# Substitutions in a minibinder against a YitH/HolE acetyltransferase (GNAT) domain-containing protein

The target was a YitH/HolE acetyltransferase (GNAT) domain-containing protein from Acidobacteriota.

Target sequence: MGRPLYRQLGFEDECPIERWARIGGTRELPGAPGGARPREPAPVAAAAALDCGAFGADRSELLSLLAAGDSADLPGEGFAMGRPGSRAAYFGPCVARSPEAARTLLEWFLARRQGETVYWDLLPGNPAAIRLARAAGFEPLRRLVRMARPGRARQPPDEPLRRRDSDVFAIAGFEYG

Starting binder sequence: MEYKPVFTLIYHDEDDGKFSSATVEEDENGNFWLDAYDDDGESKTFKISDSWHAALAARADAR

The two are predicted to dock like this:
């Protein structure tokens, strides 16, 4: 029902996103004690710097809010946060400069949420994220569509900062853009 | 204080009818605010940076 109704209200499709899920209690966590141990919590300024390079904006206020949940970083290489949800624990945001950093952060999160079902919203345009999700026992659950309806601002928008979608391994949440 | 909507992004989950939205608004002083509505029905409103507004606006204008 949603897409035809939203089109009547002036929304247009913008991009796909995929939700992946790992069912809790059906699989042991990978026992990978090797590699660097992430710093807990991620300092907000460090996370904001990595996020700005990947997402393309200063989201320090959001990251301060989300840091109250699960939070860790590999300094200069990546960070991840997560939180409880009504149906599953949520892995996101995650920004990493390499798939190896993302893997370390994901393993950290899965160990903290051992036994829980986990949702992970990722960009299908980042194939490294998809490969990592499969390797960690996630399966695709849903395809979602971001739709947009523009309005008019009195102040023209600034030019957006550079973004690197390949460094975005998990989005922060649909409601944050 | 008056708020003027700038744009809305909606993420629709067709399987269970839940949705999430991000509405950006501009106040009289030119500051931008995000009304974040999650799929559990919880909402948050907070001031956002000019760069975050620009990033969301660019995403809303993509075609």
């Amino acid at each position: 029902m949603g897409r035809p109704l939203y089109r009547q209200l002036g929304f247009e499709d913008e991009c796909p996103i995929e939700r992946w899920a790992r069912i809790g209690g059906t699989r042991e966590l990978p026992g990978a004690p090797g590699g660097a141990r992430p710093r807990e919590p991620a300092p907000v300024a460090a996370a904001a710097a990595l996020d700005c390079g990947a997402f393309g904006a200063d989201r320090s206020e959001l990251l301060s809010l989300l840091a109250a949940g699960d939070s860790a970083d590999l300094p200069g290489e990546g960070f991840a946060m997560g939180r409880p949800g009504s149906r599953a624990a949520y892995f996101g945001p995650c920004v990493a400069r390499s798939p190896e950093a993302a893997r370390t952060l994901l393993e950290w999160f899965l160990a903290r949420r051992q036994g829980e079902t986990v949702y992970w919203d990722l960009l299908p345009g980042n194939p490294a994220a998809i490969r990592l999700a499969r390797a960690a026992g996630f399966e695709p659950l849903r395809r979602l569509v971001r739709m947009a309806r523009p309005g008019r601002a009195r102040q023209p928008p600034d030019e957006p900062l550079r973004r690197r979608d390949s460094d975005v391994f998990a989005i922060a949440g649909f409601e944050y853009g | 204080m008056e708020y003027k909507p700038v744009f809305t992004l909606i993420y629709h989950d067709e399987d269970d009818g839940k949705f999430s939205s991000a509405t950006v608004e501009e106040d009289e002083n030119g500051n931008f605010w995000l009304d974040a509505y999650d799929d559990d029905g919880e909402s948050k409103t907070f001031k956002i940076s000019d760069s975050w507004h620009a990033a969301l606006a660019a995403r809303a204008d993509a075609r």

All structures and effects described here were computed, and none was confirmed by experiment.

## Step 1: R59K

Binder R59, in the helix, lay against target F55 and R163 and hydrogen-bonded to the F55 backbone. Replacing it with lysine was predicted to be strongly deleterious, and the starting design remained the reference. Lysine contacted target E14 and F55 but lost the hydrogen bond, suggesting that arginine's guanidinium group mattered more than its charge alone.

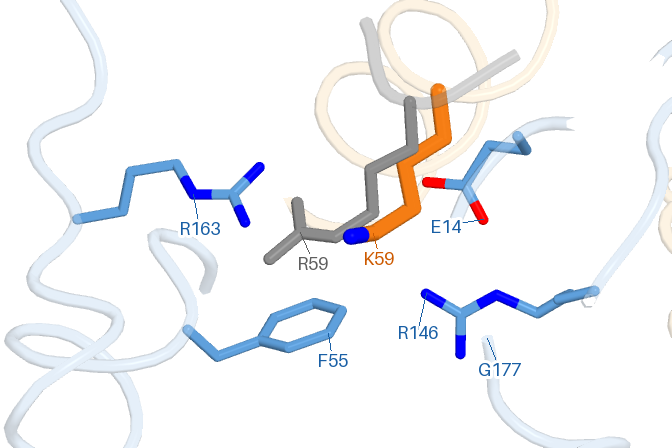
R59K beside target E14, F55, R146 and R163, with the old side chain gray, the new one orange and target residues blue. Dashes in these pictures mark polar contacts in a single prediction; only those that persist from model to model count as bonds in the text.

## Step 2: S21T

Binder S21, in the second strand, only grazed target E175. With threonine, predicted affinity was much lower than for the reference, and serine was kept. T21 made no stable target contact, and binder H12 lost its contacts with target G2 and Y6. The local interactions did not explain so large an effect.

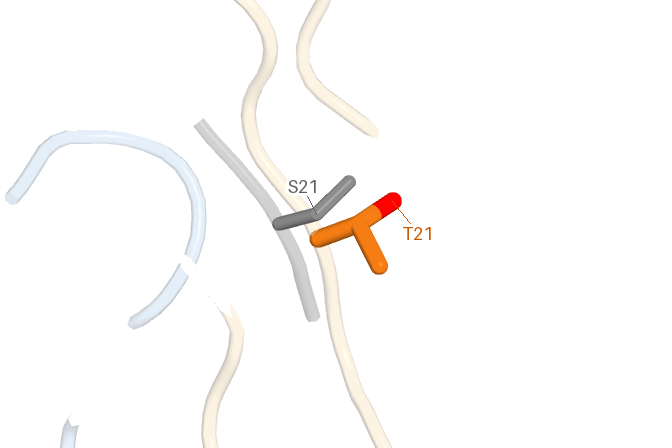
S21T, with no target residue near enough to be drawn.

## Step 3: K44R

In the fourth strand, binder K44 rested against target L65. Arginine was predicted to be beneficial, and this variant became the reference. R44 kept the L65 contact, while binder D39 gained a salt bridge with target R19. The broader arginine side chain may have covered the leucine better, although the gain could also have been indirect.

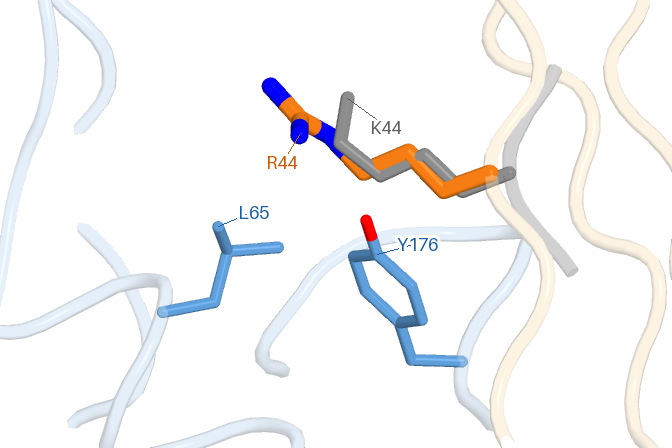
K44R near target L65 and Y176.

## Step 4: I10V

Binder I10, in the first strand, made only marginal contact with target R146 and M147 in the reference model. Valine gave lower predicted affinity and was not retained. V10 contacted target Y6 and F11 and formed backbone hydrogen bonding with M147, as isoleucine had in the starting design. Being one carbon smaller, it may have filled this hydrophobic site less completely.

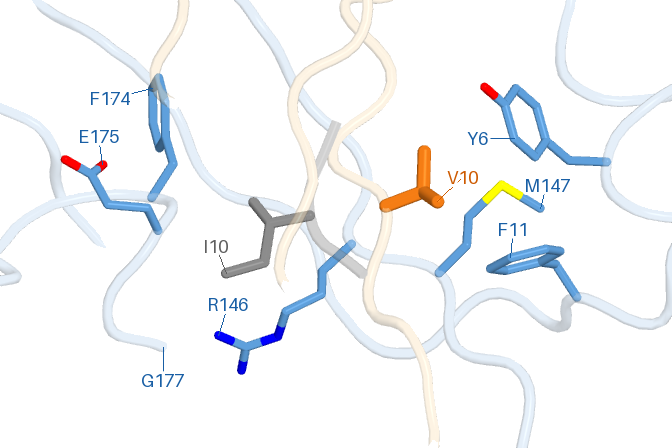
I10V among target Y6, F11, R146 and M147.

## Step 5: A55Q

Helix residue A55 of the binder lightly brushed target F55, G56 and A57. Glutamine was predicted to be deleterious, leaving the reference unchanged. Q55 hydrogen-bonded to the target F55 backbone and contacted F55, A57 and L161, but binder V6 and E26 lost their contacts with target A153 and R154. Accommodating the longer side chain may have shifted the binder.

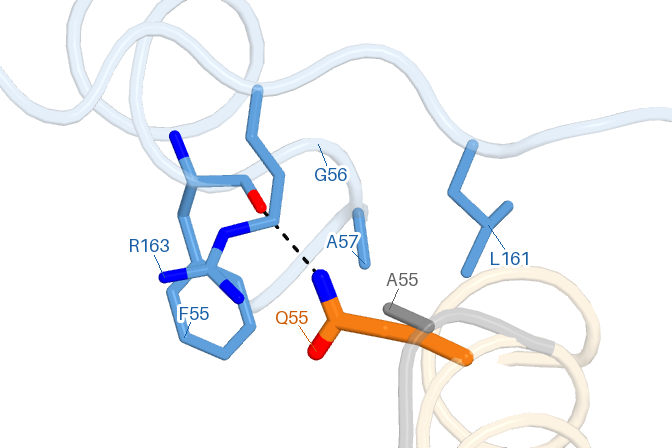
A55Q near target F55, G56, A57 and L161.

## Step 6: S51Q

Binder S51, early in the helix, sat against target A57 and L161 and hydrogen-bonded to the D58 backbone. Predicted affinity fell sharply with glutamine, which was discarded. Q51 preserved the hydrogen bond and the A57 contact but not the L161 contact, and interactions with target A153 and R154 were again lost. The site probably suited a compact polar residue.

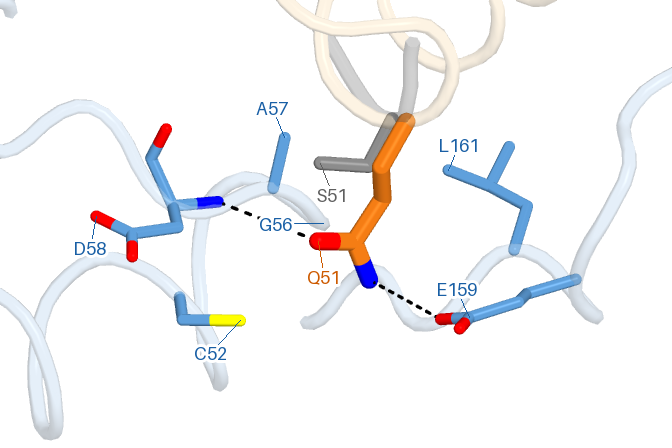
S51Q near target A57, D58 and L161.

## Step 7: D27Y

Binder D27, in the second strand, hydrogen-bonded through its backbone to target R154. Tyrosine was predicted to be neutral and was not carried forward. The bond persisted, which plausibly explained why such a different side chain was tolerated.

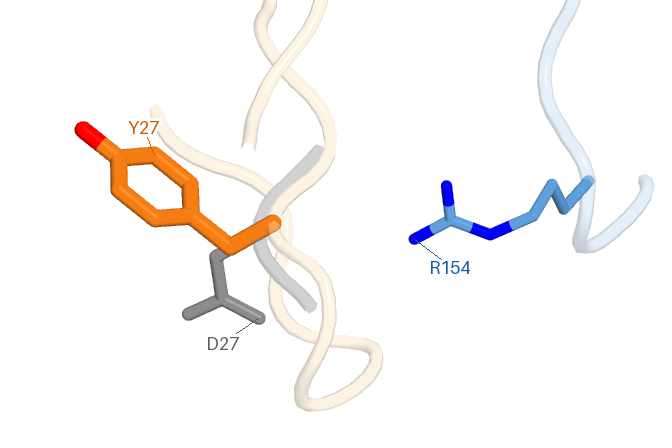
D27Y beside target R154.

## Step 8: A36Y

In the third strand, binder A36 lay against target E175 and Y176. The substitution to tyrosine was predicted to be severely deleterious, so alanine stayed. The variant could not be placed reliably on the target, and its contacts were therefore unknown. Most likely, an aromatic ring did not fit where a methyl group already reached the target.

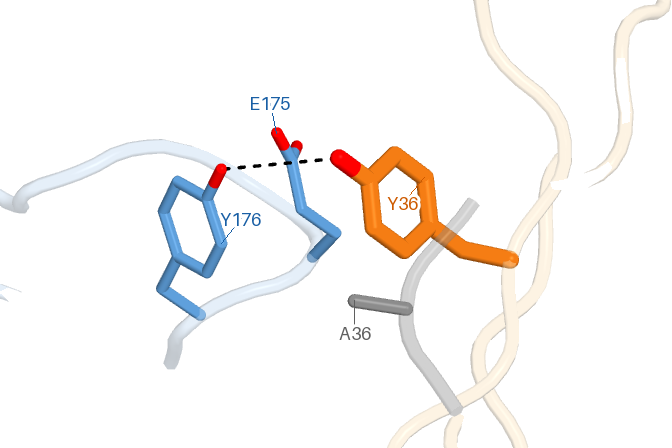
A36Y with target E175 and Y176.

## Step 9: A54D

Binder A54, in the helix, contacted target D158. Aspartate lowered predicted affinity markedly and was rejected. D54 touched target P157 instead, and contacts with target A153 and R154 disappeared elsewhere. Repulsion from the acidic target residues D158 and E159 was a plausible cause.

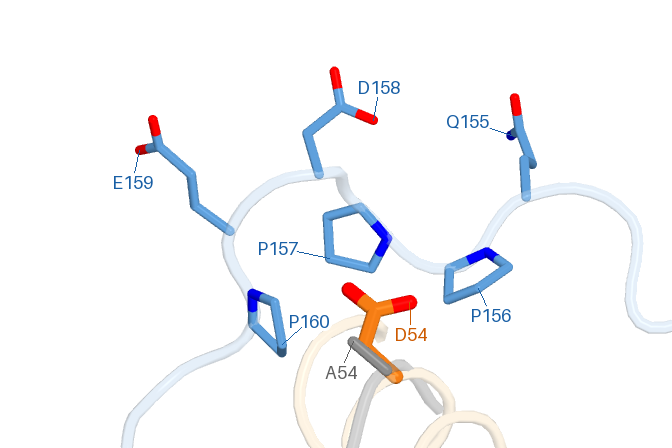
A54D alongside target P157, D158, E159 and P160.

## Step 10: S21A

Binder S21, with its faint contact to target E175, was next changed to alanine. This was predicted to be strongly deleterious, and the reference stood. A21 grazed E175 just as serine had, so the contacts offered no explanation. Together with S21T, the result suggested that neither a hydroxyl nor small size alone sufficed, perhaps because serine supported the binder's own conformation.

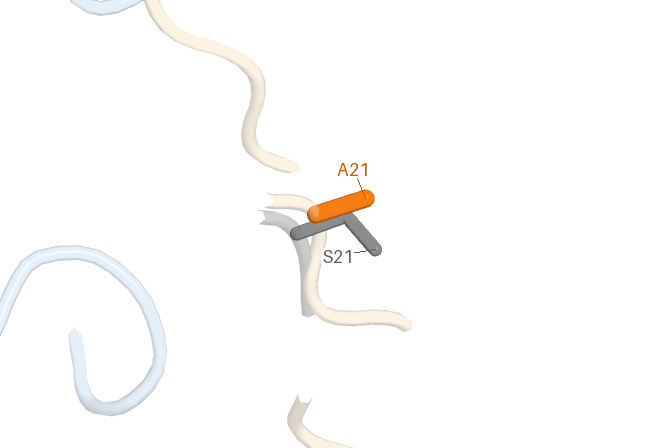
S21A, with no target residue within drawing range.

## Step 11: D40E

Binder D40, in a loop, hydrogen-bonded to target S86. Predicted affinity was higher with glutamate, and K44R/D40E became the reference. E40 bonded to both S86 and its backbone, probably because the extra methylene extended the carboxylate's reach. Elsewhere, binder V6 gained contact with target R152, and binder H12 gained a hydrogen bond to the target R3 backbone.

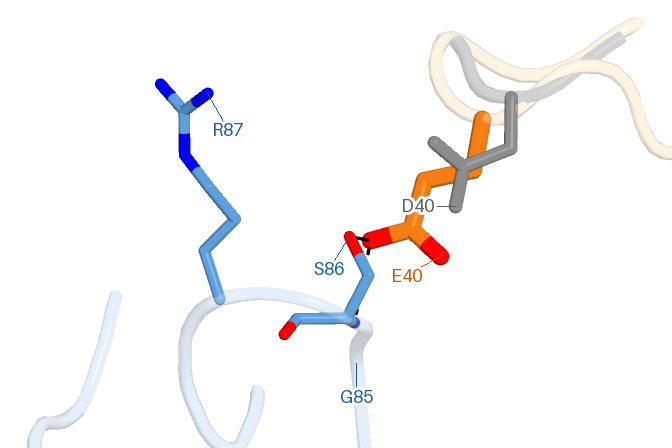
D40E near target G85, S86 and R87.

## Step 12: D61L

Late in the helix, binder D61 scarcely reached target P150. Leucine was predicted to be highly deleterious and was not adopted. L61 lay against target P150 and P156, but binder V6, I10 and H12 lost interactions with target R152, M147 and R3, respectively. The new hydrophobic contact apparently came at the expense of the first strand's fit.

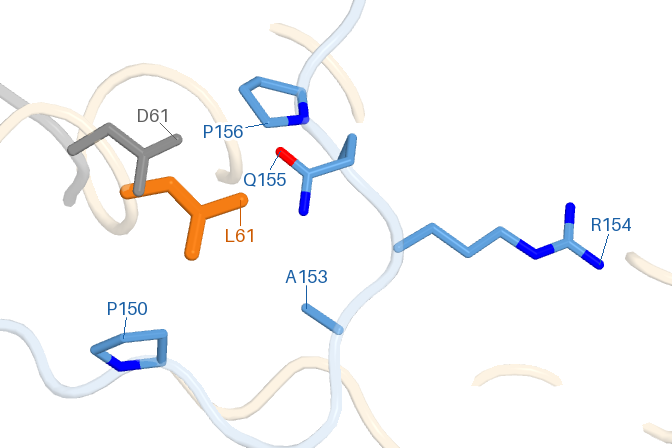
D61L near target P150 and P156.

## Step 13: H12V

Binder H12, in the first strand, contacted target G2 and R3, hydrogen-bonded to the R3 backbone and paired backbone to backbone with V145. Valine gave far lower predicted affinity, so histidine was retained. V12 kept the pairing and touched target G2, R3 and Y6, but the bond to R3 was gone. This pointed to a role for the imidazole that a nonpolar side chain could not fill.

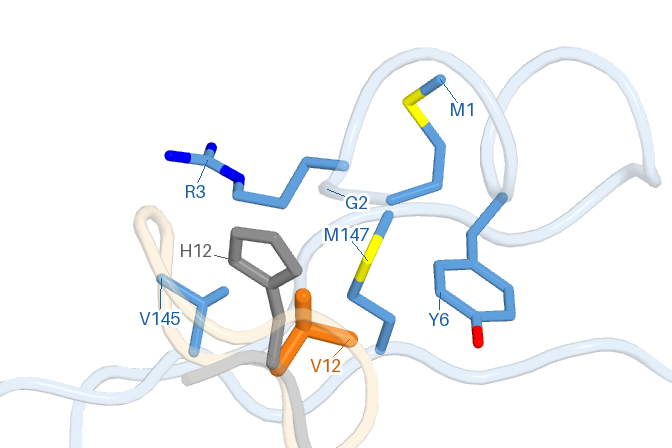
H12V among target G2, R3, Y6 and V145.

## Step 14: E26K

Binder E26, in the second strand, lay along target A153 and R154 and hydrogen-bonded to the R154 backbone. The change to lysine was predicted to be deleterious and was dropped. K26 bonded to target Q155 instead, and binder P5 formed new backbone bonds with target R152 and A153. A positive charge may have been poorly matched to this arginine-rich loop, prompting the rearrangement.

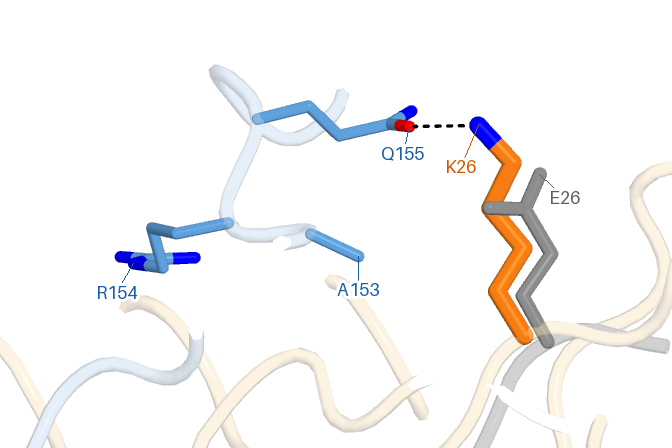
E26K beside target A153, R154 and Q155.

## Step 15: S49R

Just before the helix, binder S49 hydrogen-bonded to the backbone of target D58. With arginine, predicted affinity was substantially lower, and the reference was kept. R49 formed salt bridges with target D58 and E61 but lost the backbone bond, while contacts with target R152 and A153 were lost elsewhere. Exposed ion pairs probably could not replace a short, well-placed hydrogen bond.

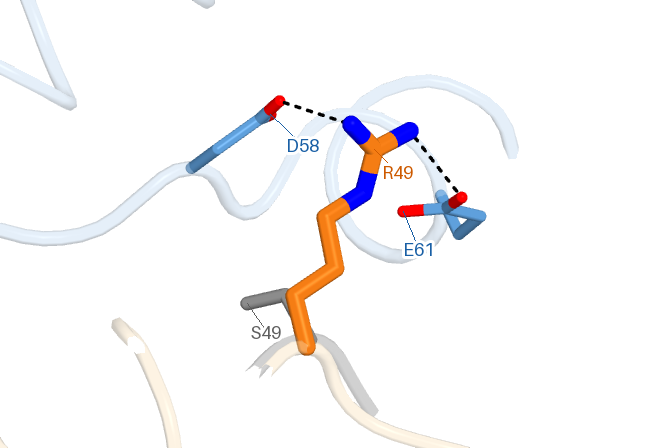
S49R near target D58 and E61.

## Step 16: A57G

Binder A57, in the helix, rested on target P157. Glycine was predicted to be deleterious and was not kept. G57 hardly reached the proline. Removing the methyl group likely cost hydrophobic contact and may also have loosened the helix.

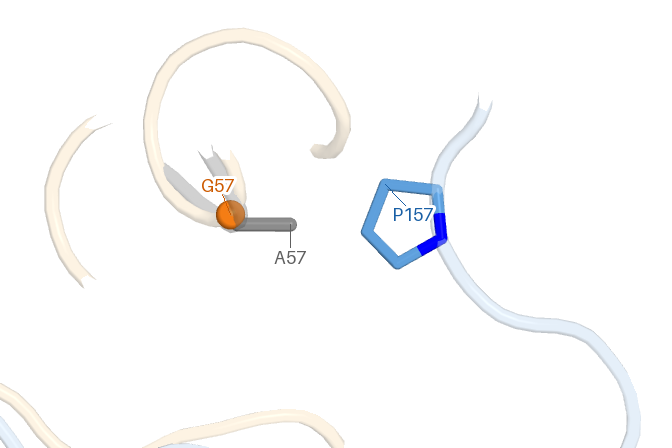
A57G beside target P157.

## Step 17: F32Y

Binder F32, in the third strand, contacted target A153. Tyrosine left predicted affinity essentially unchanged, and phenylalanine was retained. Y32 made the same contact, suggesting that the ring did the work and the hydroxyl added little.

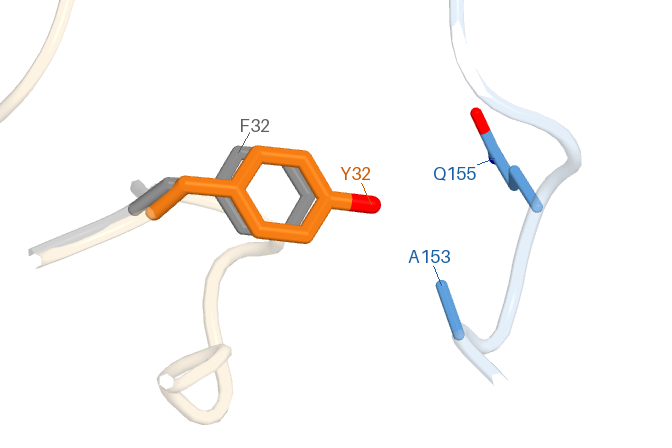
F32Y near target A153 and Q155.

## Final design

The best design was K44R/D40E. Its interface was modelled with confidence, and its predicted affinity was much higher than that of the starting design.

Final binder sequence: MEYKPVFTLIYHDEDDGKFSSATVEEDENGNFWLDAYDDEGESRTFKISDSWHAALAARADAR

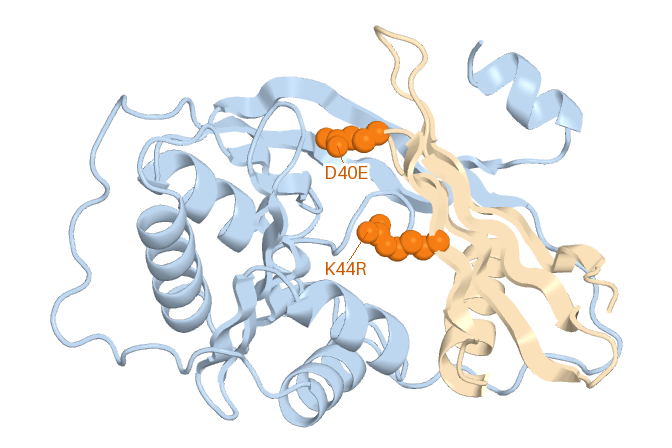
The final complex, with the target pale blue, the binder pale orange and the substituted side chains R44 and E40 as orange spheres.

## What the predictions favor

The modelled interface rested on the binder's first strand, where V6, T8, I10 and H12 paired with the backbone of target G151, R149, M147 and V145. The predictions favored isoleucine at binder position 10, near target Y6 and F11, and a hydrogen-bonding histidine at 12. Binder D13, D15 and D16 formed salt bridges with target R142, and F46 and W52 covered target L62, although these positions were not varied.

Close-fitting binder positions favored small residues: alanine at 36, 54, 55 and 57, and serine at 49 and 51 for bonding to the target D58 backbone. Serine was also preferred at 21, for unclear reasons. Longer side chains were favored where they reached a partner, with arginine at 44 and 59 against target L65 and F55, and glutamate at 26 and 40 against the target R154 and S86 backbones. Binder position 27 tolerated tyrosine, and 32 accepted either aromatic residue tested.

The predictions argued against bulk at the close-fitting positions, leucine at binder position 61, glycine at 57, an acid facing target D158 and lysine beside target R154. Added local contacts were a poor guide, as several came with losses along the target's R152–R154 loop and lower predicted affinity. Both retained substitutions were conservative, preserving charge and an existing contact while extending the side chain.